A tryptophan closed the target sequence, offering a broad aromatic ring at one end of a site otherwise built largely from helices and a neighbouring strand. The target was the penicillin-binding protein activator LpoB from a Latescibacteria bacterium, and the binder was a 70-residue miniprotein. All structures and outcomes here were computed, and none was tested by experiment.

Target sequence: MRPGGARAQEWVGPVLDKMMRKVPFWLLALGCSYYSFSGGGLPPHIRTVSVPPFEPGKVQVVVPGMEEELARAVVDTLLAGTSLKVVGGGADAVLEGKVVKVSEEPFTYTPDEMAKQWKLSITLRVRFEDVVKRRVLWEDELTVWGVYREGEGREEALEEAKRMLAEEVVGRLLGGW

Starting binder: DLAELYRRFRELSQRTPNIVLRLRAAALIFQIARAQEGPPPLFDPSRLSRRARRRIRRKLRAGIRELEAQ

A model of the two together, with the target as the first chain:
Amino acid sequence: MRPGGARAQEWVGPVLDKMMRKVPFWLLALGCSYYSFSGGGLPPHIRTVSVPPFEPGKVQVVVPGMEEELARAVVDTLLAGTSLKVVGGGADAVLEGKVVKVSEEPFTYTPDEMAKQWKLSITLRVRFEDVVKRRVLWEDELTVWGVYREGEGREEALEEAKRMLAEEVVGRLLGGW
Amino acid sequence: DLAELYRRFRELSQRTPNIVLRLRAAALIFQIARAQEGPPPLFDPSRLSRRARRRIRRKLRAGIRELEAQ
């Protein structure tokens, strides 16, 4: 037994330790995550965001204006679905992007080995940085793909892919279920 | 069945006028795509661990509940 203070130490110092055995330590961590839910997934100090031009990457298929159109889609989605203000500089956060993959390849074939359907894939690397606290909140590569029929629907598939990427980027900022 | 939940979730999310819910749905759909290593609309639960399937089922049910409440 510890010195006379040990009974008090057993007592008062590790009382929370006893509580932690009944309530798993990770439930306390879950309590902290409730702040993200209340704040809509963003720290409350982030009210403005800048979206600099997206960087081009080495891609197999060049789609003119892809980077600009993706950045515009992200900005439009931010304005439509969040309370964030998009500014050119001095923002609380920066959302950077790079188009790292654009590819098209045959997906299904006719019996005579001609492409019947095509698979379009686009990958965007996204980095979201909290400028105020000088930390990266998340960084990830996001991929979408779609299928379009030989000779038709390519442009529609491209537009849908850009919309999906923009929604996923901004949806990541809002938090989820 | 998880595939049925995924299909219903996607259907509801595409039809909702609520932009915030649609964006949150997009985030979940891409989290699932990462976990299965396959982009939407592909969904193959056999590519997911048992723990991941359980977590995803819970999230899909919660999302469907909120989307249906609209």

Residue numbers above 70 belong to the target. In the starting model, the binder's second helix lay across the site, reaching from target G81 to M164 and E168, while residues from all three binder helices gathered around that tryptophan, W177. Each mutant was compared with its parent, the best design at the time.

## Mutant 1: P39V and P40F

The predicted effect of P39V and P40F on binding was essentially null. In the loop after helix 2, P39 had packed against W145 and hydrogen-bonded to it through the backbone, whereas valine made no lasting contact. F40 settled against M164, which proline had only grazed. The pose shifted, and binder L23 and A25 lost contact with G81 and W177, respectively. Gains and losses may have cancelled, and the parent was retained.

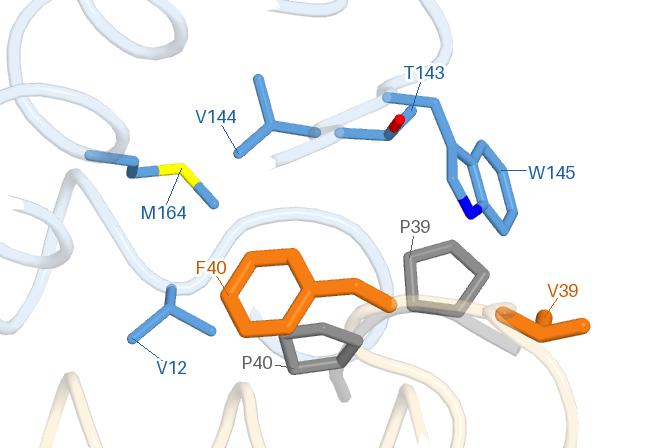
P39V and P40F near target V144, W145 and M164, with old side chains in gray, new ones in orange and target residues in blue. These views use one predicted model apiece and draw its polar contacts as dashes; the discussion ignores those that don't recur across predictions.

## Mutant 2: R34E and K59F

Introducing R34E and K59F gave looser predicted binding. R34, on helix 2, had formed a salt bridge with D140 while lying near the like-charged R172, and K59, on helix 3, had packed against W177. The mutant could not be placed reliably on the target, and the effects of the charge reversal and the new ring could not be separated. Neither was kept.

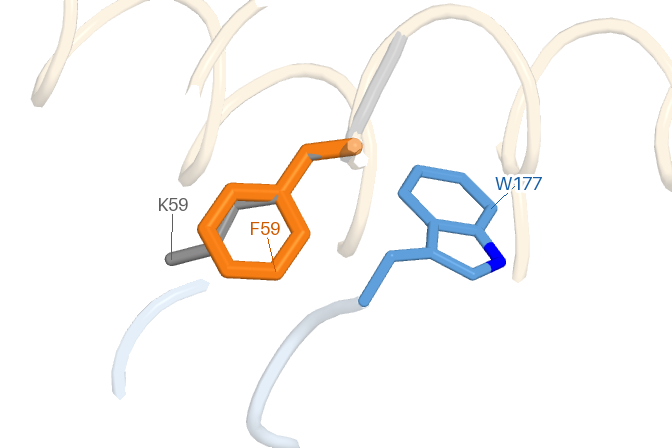
K59F overlaid beside target W177.

## Mutant 3: L23F and R24Y

In terms of predicted binding, L23F with R24Y was a step backward from the parent. L23 had rested among T77, G81, E167 and L174, and R24 against W177. No dependable pose emerged. Two aromatic rings may have been too bulky for this stretch of helix 2, although either mutation could have been responsible. The pair was discarded.

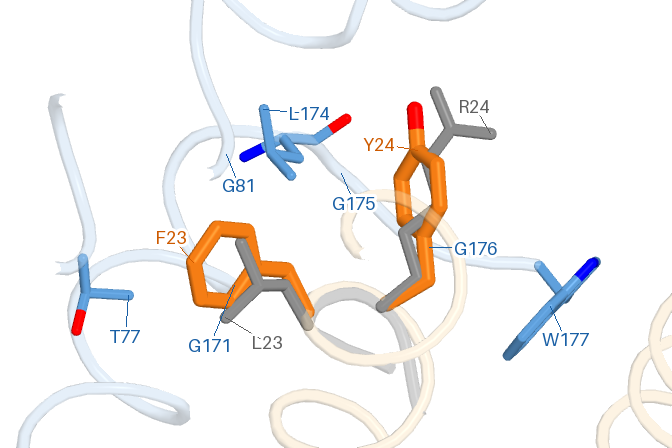
L23F and R24Y overlaid near target T77, G81, L174 and W177.

## Mutant 4: V20I and P40E

The computed effect of V20I and P40E on binding was negligible. The longer isoleucine packed against G81, which valine had scarcely reached, while E40 gave up proline's faint contacts with W145 and M164. The binder adopted a different pose without any evident advantage, so the parent stood.

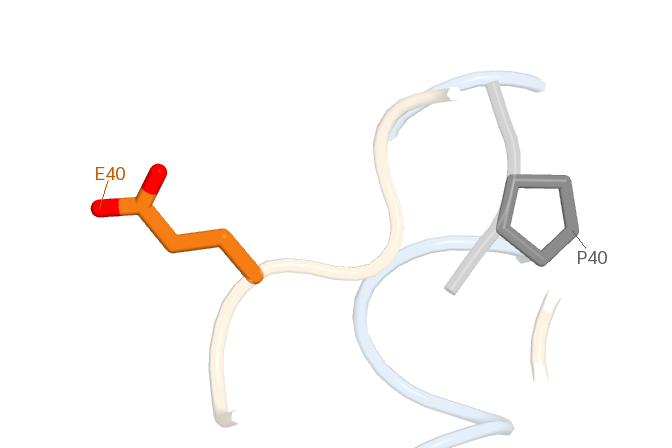
P40E, with no target residue close enough to be drawn.

## Mutant 5: V20A

With V20A introduced, the model predicted tighter binding. Alanine, like valine, only brushed G81 and L174, but the pose shifted so that binder L23 gained contact with V170 and A26 lost contact with E167. Removing a β-branched side chain may have let helix 2 settle more comfortably, and alanine also favors helical structure. This mutant became the parent.

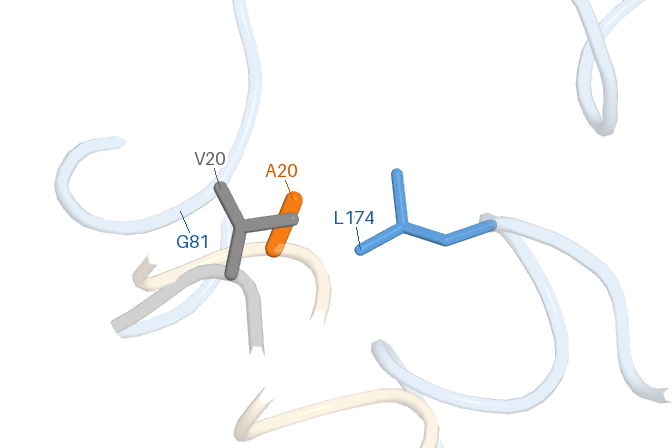
V20A beside target G81 and L174.

## Mutant 6: E66F

For predicted binding, E66F was a setback relative to the parent. The glutamate, on helix 3, had hydrogen-bonded to W177. Phenylalanine packed against the tryptophan instead, but the pose moved and binder A62 lost its own contact there. Aromatic packing apparently could not replace the polar interaction, and E66 was retained.

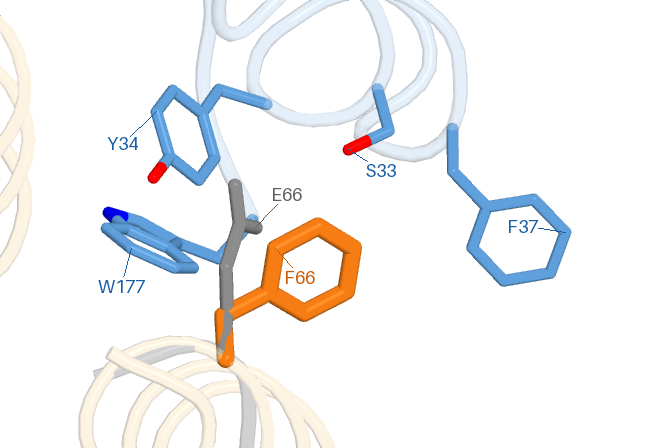
E66F near target S33, Y34, F37 and W177.

## Mutant 7: I19L and E66R

The predicted effect of I19L and E66R on binding was strongly unfavorable. In the parent, I19 had touched G81 and E66 had made its hydrogen bond to W177, but the mutant had no trustworthy pose. Replacing an acceptor with a positively charged donor seemed the likelier cause, though the leucine could not be excluded. Both were dropped.

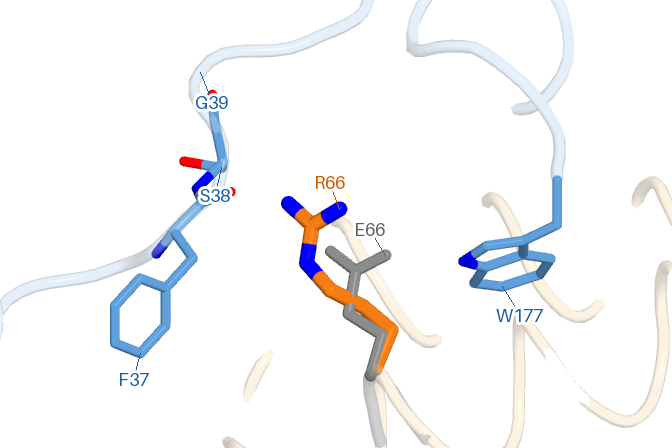
E66R overlaid near target F37, S38, G39 and W177.

## Mutant 8: L42R

Introducing L42R left predicted binding steady. Neither leucine nor arginine made a persistent target contact from this loop position, which probably explained why so large a chemical change mattered so little. The parent was unchanged.

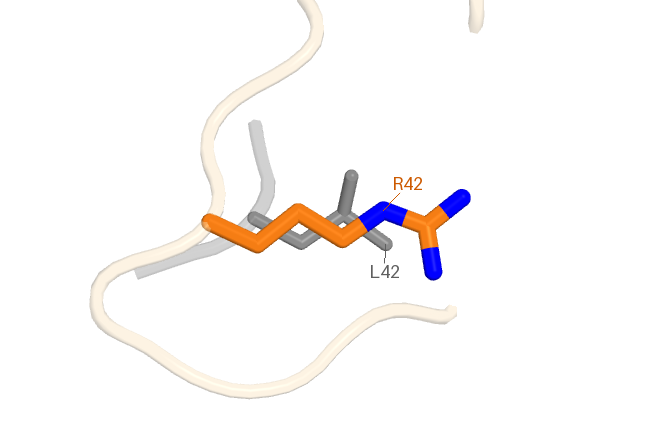
L42R, with no target residue within drawing range.

## Mutant 9: E66L

In predicted binding, E66L fell far behind the parent. Leucine could not supply the side-chain hydrogen bonding of glutamate, and no reliable pose remained. As a single mutation, it showed that changing this residue was enough to disrupt the modelled complex. Phenylalanine had perhaps done less harm because its ring still packed against W177. The glutamate stayed.

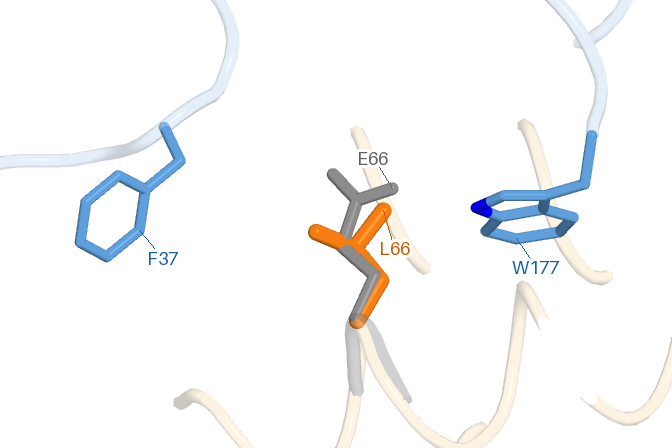
E66L overlaid near target F37 and W177.

## Mutant 10: L23H and R24T

The computed effect of L23H and R24T on binding was severely adverse. L23 had contacted T77, G81, E167, V170 and L174, while R24 by now packed against L174 and W177 and hydrogen-bonded to the G175 backbone. The mutant's position on the target was uncertain. Histidine brought a polar ring to a largely nonpolar patch, and threonine probably lacked arginine's reach, so either could have contributed. Neither was carried forward.

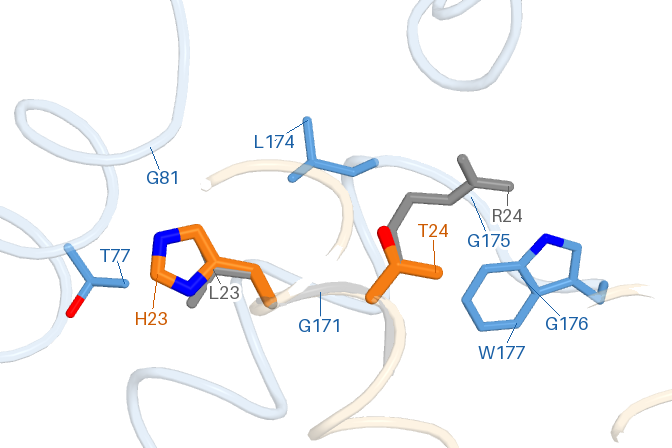
L23H and R24T overlaid near target T77, G81, L174, G175 and W177.

## Mutant 11: I19V

When I19V was introduced, predicted binding stayed about the same. Valine preserved the contact with G81, although binder L23 no longer packed against V170. The extra carbon of isoleucine thus appeared dispensable, but removing it offered no benefit and I19 remained.

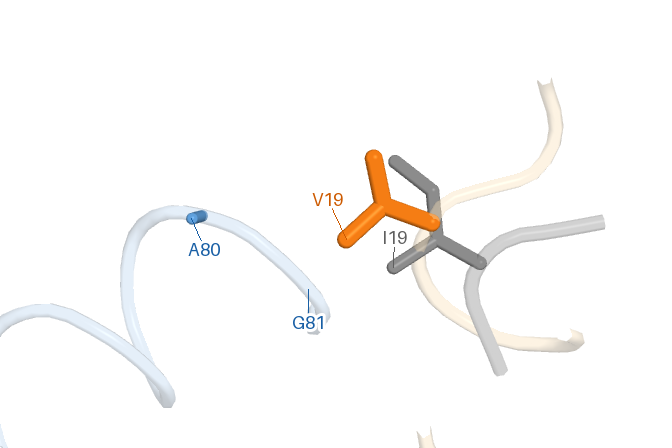
I19V beside target A80 and G81.

## Mutant 12: R10Y and R34E

In terms of predicted binding, R10Y with R34E was an improvement over the parent. Position 10, on helix 1, had no stable target contact before or after. R34 had been salt-bridged to E168 in this parent, and glutamate exchanged that bridge and an unfavorable approach to R172 for a like-charge approach to E168. These contacts did not explain the gain, and neither mutation could be credited alone. Both passed into the new parent.

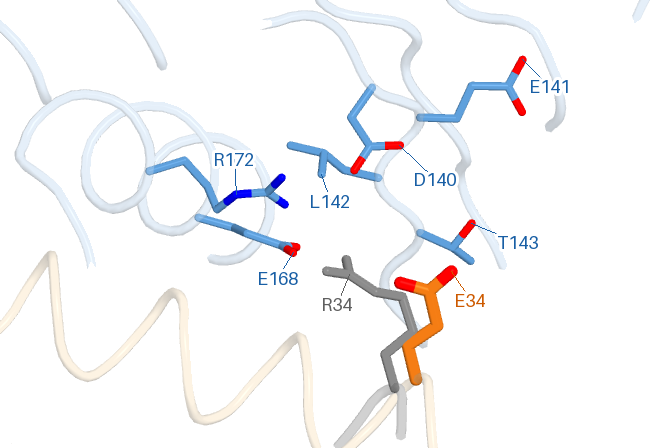
R34E near target D140, T143, E168 and R172.

## Mutant 13: E37D

E37D had no appreciable predicted effect on binding. Both acidic side chains made only glancing contact with W145 from the loop, so shortening the residue while preserving its charge changed little. It was not adopted.

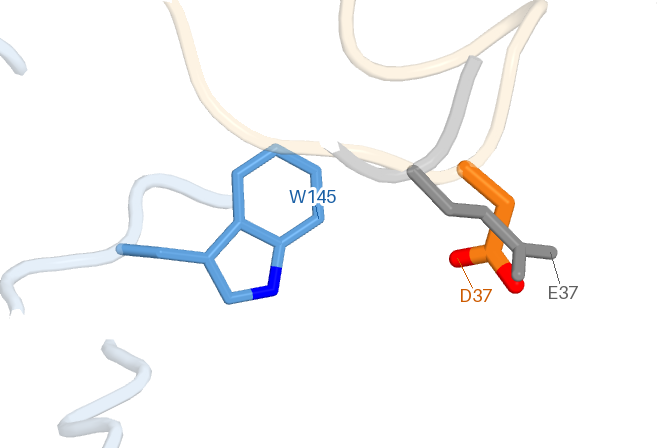
E37D beside target W145.

## Mutant 14: K59I

Introducing K59I loosened predicted binding. Isoleucine still packed against W177, but the pose shifted, and binder R24 gained a hydrogen bond to the G176 backbone. The contacts gave no clear reason for the decline. Lysine's flexible chain or its charge may have suited this position, which would also fit the earlier mutant containing K59F. K59 was kept.

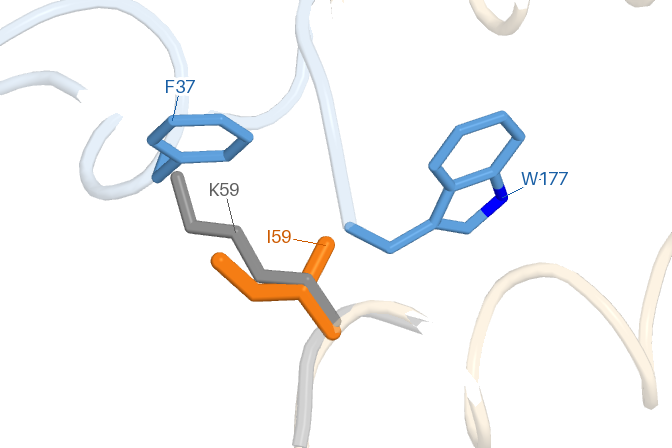
K59I near target F37 and W177.

## Mutant 15: F9Y and R24S

For predicted binding, F9Y with R24S was a large step backward. F9 had packed against W177 from helix 1, and R24 had engaged L174, G175 and W177. No credible pose was obtained. Serine was presumably too short to reproduce arginine's contacts, but the added tyrosine hydroxyl might also have interfered. The parent was retained.

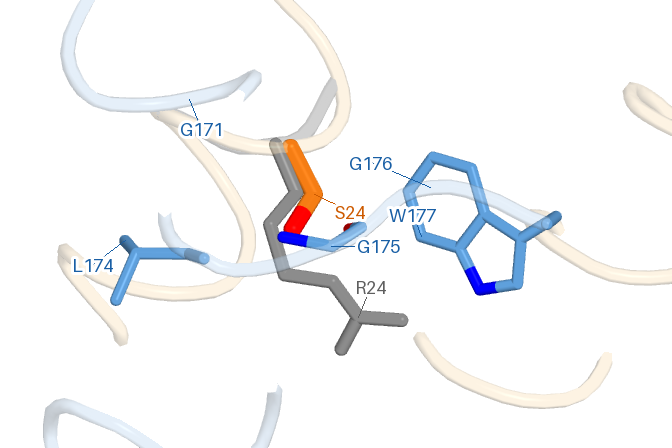
R24S overlaid near target L174, G175, G176 and W177.

## Mutant 16: L23A and E34R

The predicted effect of L23A and E34R on binding was favorable. Alanine gave up leucine's contacts with T77, G81 and L174, kept E167 and touched V170. The restored R34 regained its salt bridge with E168 and packed against W145, though it again lay near R172. As the pose shifted, binder I19 reached A80, A20 packed against G81, and R22 approached the like-charged R163.

A smaller residue at position 23 may have allowed a closer fit, consistent with the poor showing of mutants carrying rings there, but its contribution was not separated from that of arginine. Both mutations were carried forward.

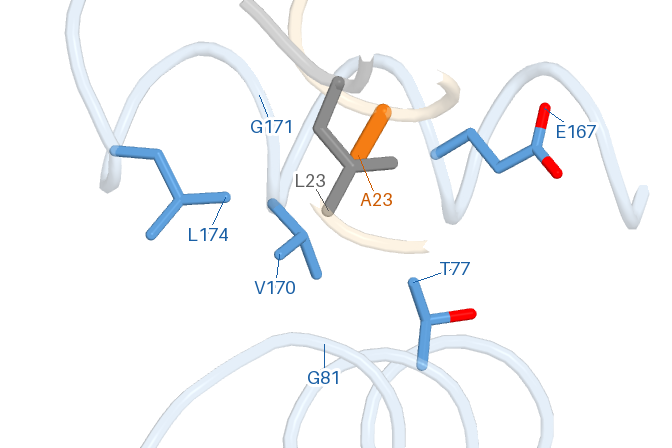
L23A among target T77, G81, E167, V170 and L174.

## Mutant 17: F30N

Introducing F30N tightened predicted binding. Phenylalanine, on helix 2, had packed against V144, W145, M164 and E168. Asparagine kept the packing against E168 and formed hydrogen bonds to that residue and to the M164 backbone. Binder A26 and I29 also gained contact with M164, and Q14 hydrogen-bonded to R163. A compact amide appeared to satisfy polar groups that the ring had merely covered, while making room for its neighbours. The mutation was kept.

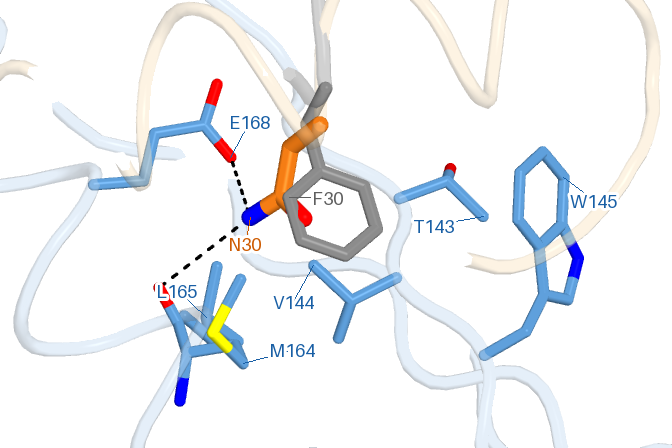
F30N near target V144, W145, M164 and E168.

## What the target favored

The F30N mutant was the best design overall, with a confidently modelled interface and far better predicted binding than the starting binder. It carried R10Y, V20A, L23A and F30N, with position 34 returned to arginine.

Final binder: DLAELYRRFYELSQRTPNIALRARAAALINQIARAQEGPPPLFDPSRLSRRARRRIRRKLRAGIRELEAQ

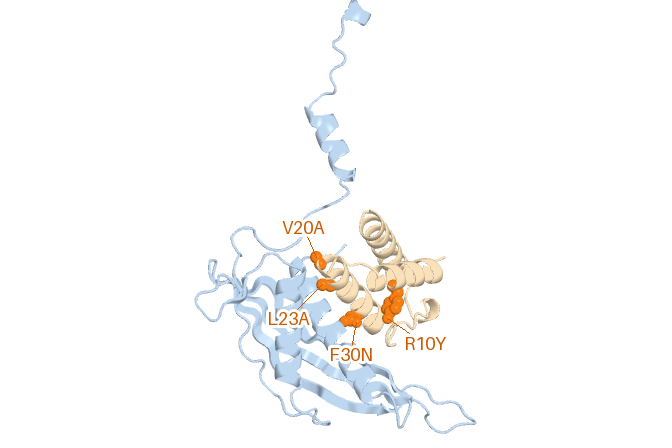
The final complex, with the target in pale blue, the binder in pale orange and side chains differing from the start as orange spheres.

The predictions favored enclosing W177 with binder F9, R24, L28, K59 and A62, together with a hydrogen bond from E66. Hydrophobic replacements at 59 and 66 were disfavored even when they preserved packing. The long R24 also reached the G175 backbone, and every mutant lacking it fared worse, although each carried a second mutation.

Along helix 2, the models preferred small side chains: alanine at 20 and, less certainly, at 23, alongside A26 and A27 against the target helix spanning M164 to R172. Isoleucine or valine served at 19, beside G81. Polar contacts came from asparagine at 30, which outperformed phenylalanine, and from R22 and R34, salt-bridged to E167 and E168, although the preferred charge at 34 remained unsettled. P39 rested on F107, W145 and V147, while the loop mutations tried brought no gain. Overall, the predictions favored a close-fitting helix with well-placed hydrogen bonds, and argued against rings at 23, a phenylalanine at 30 or loss of the glutamate at 66.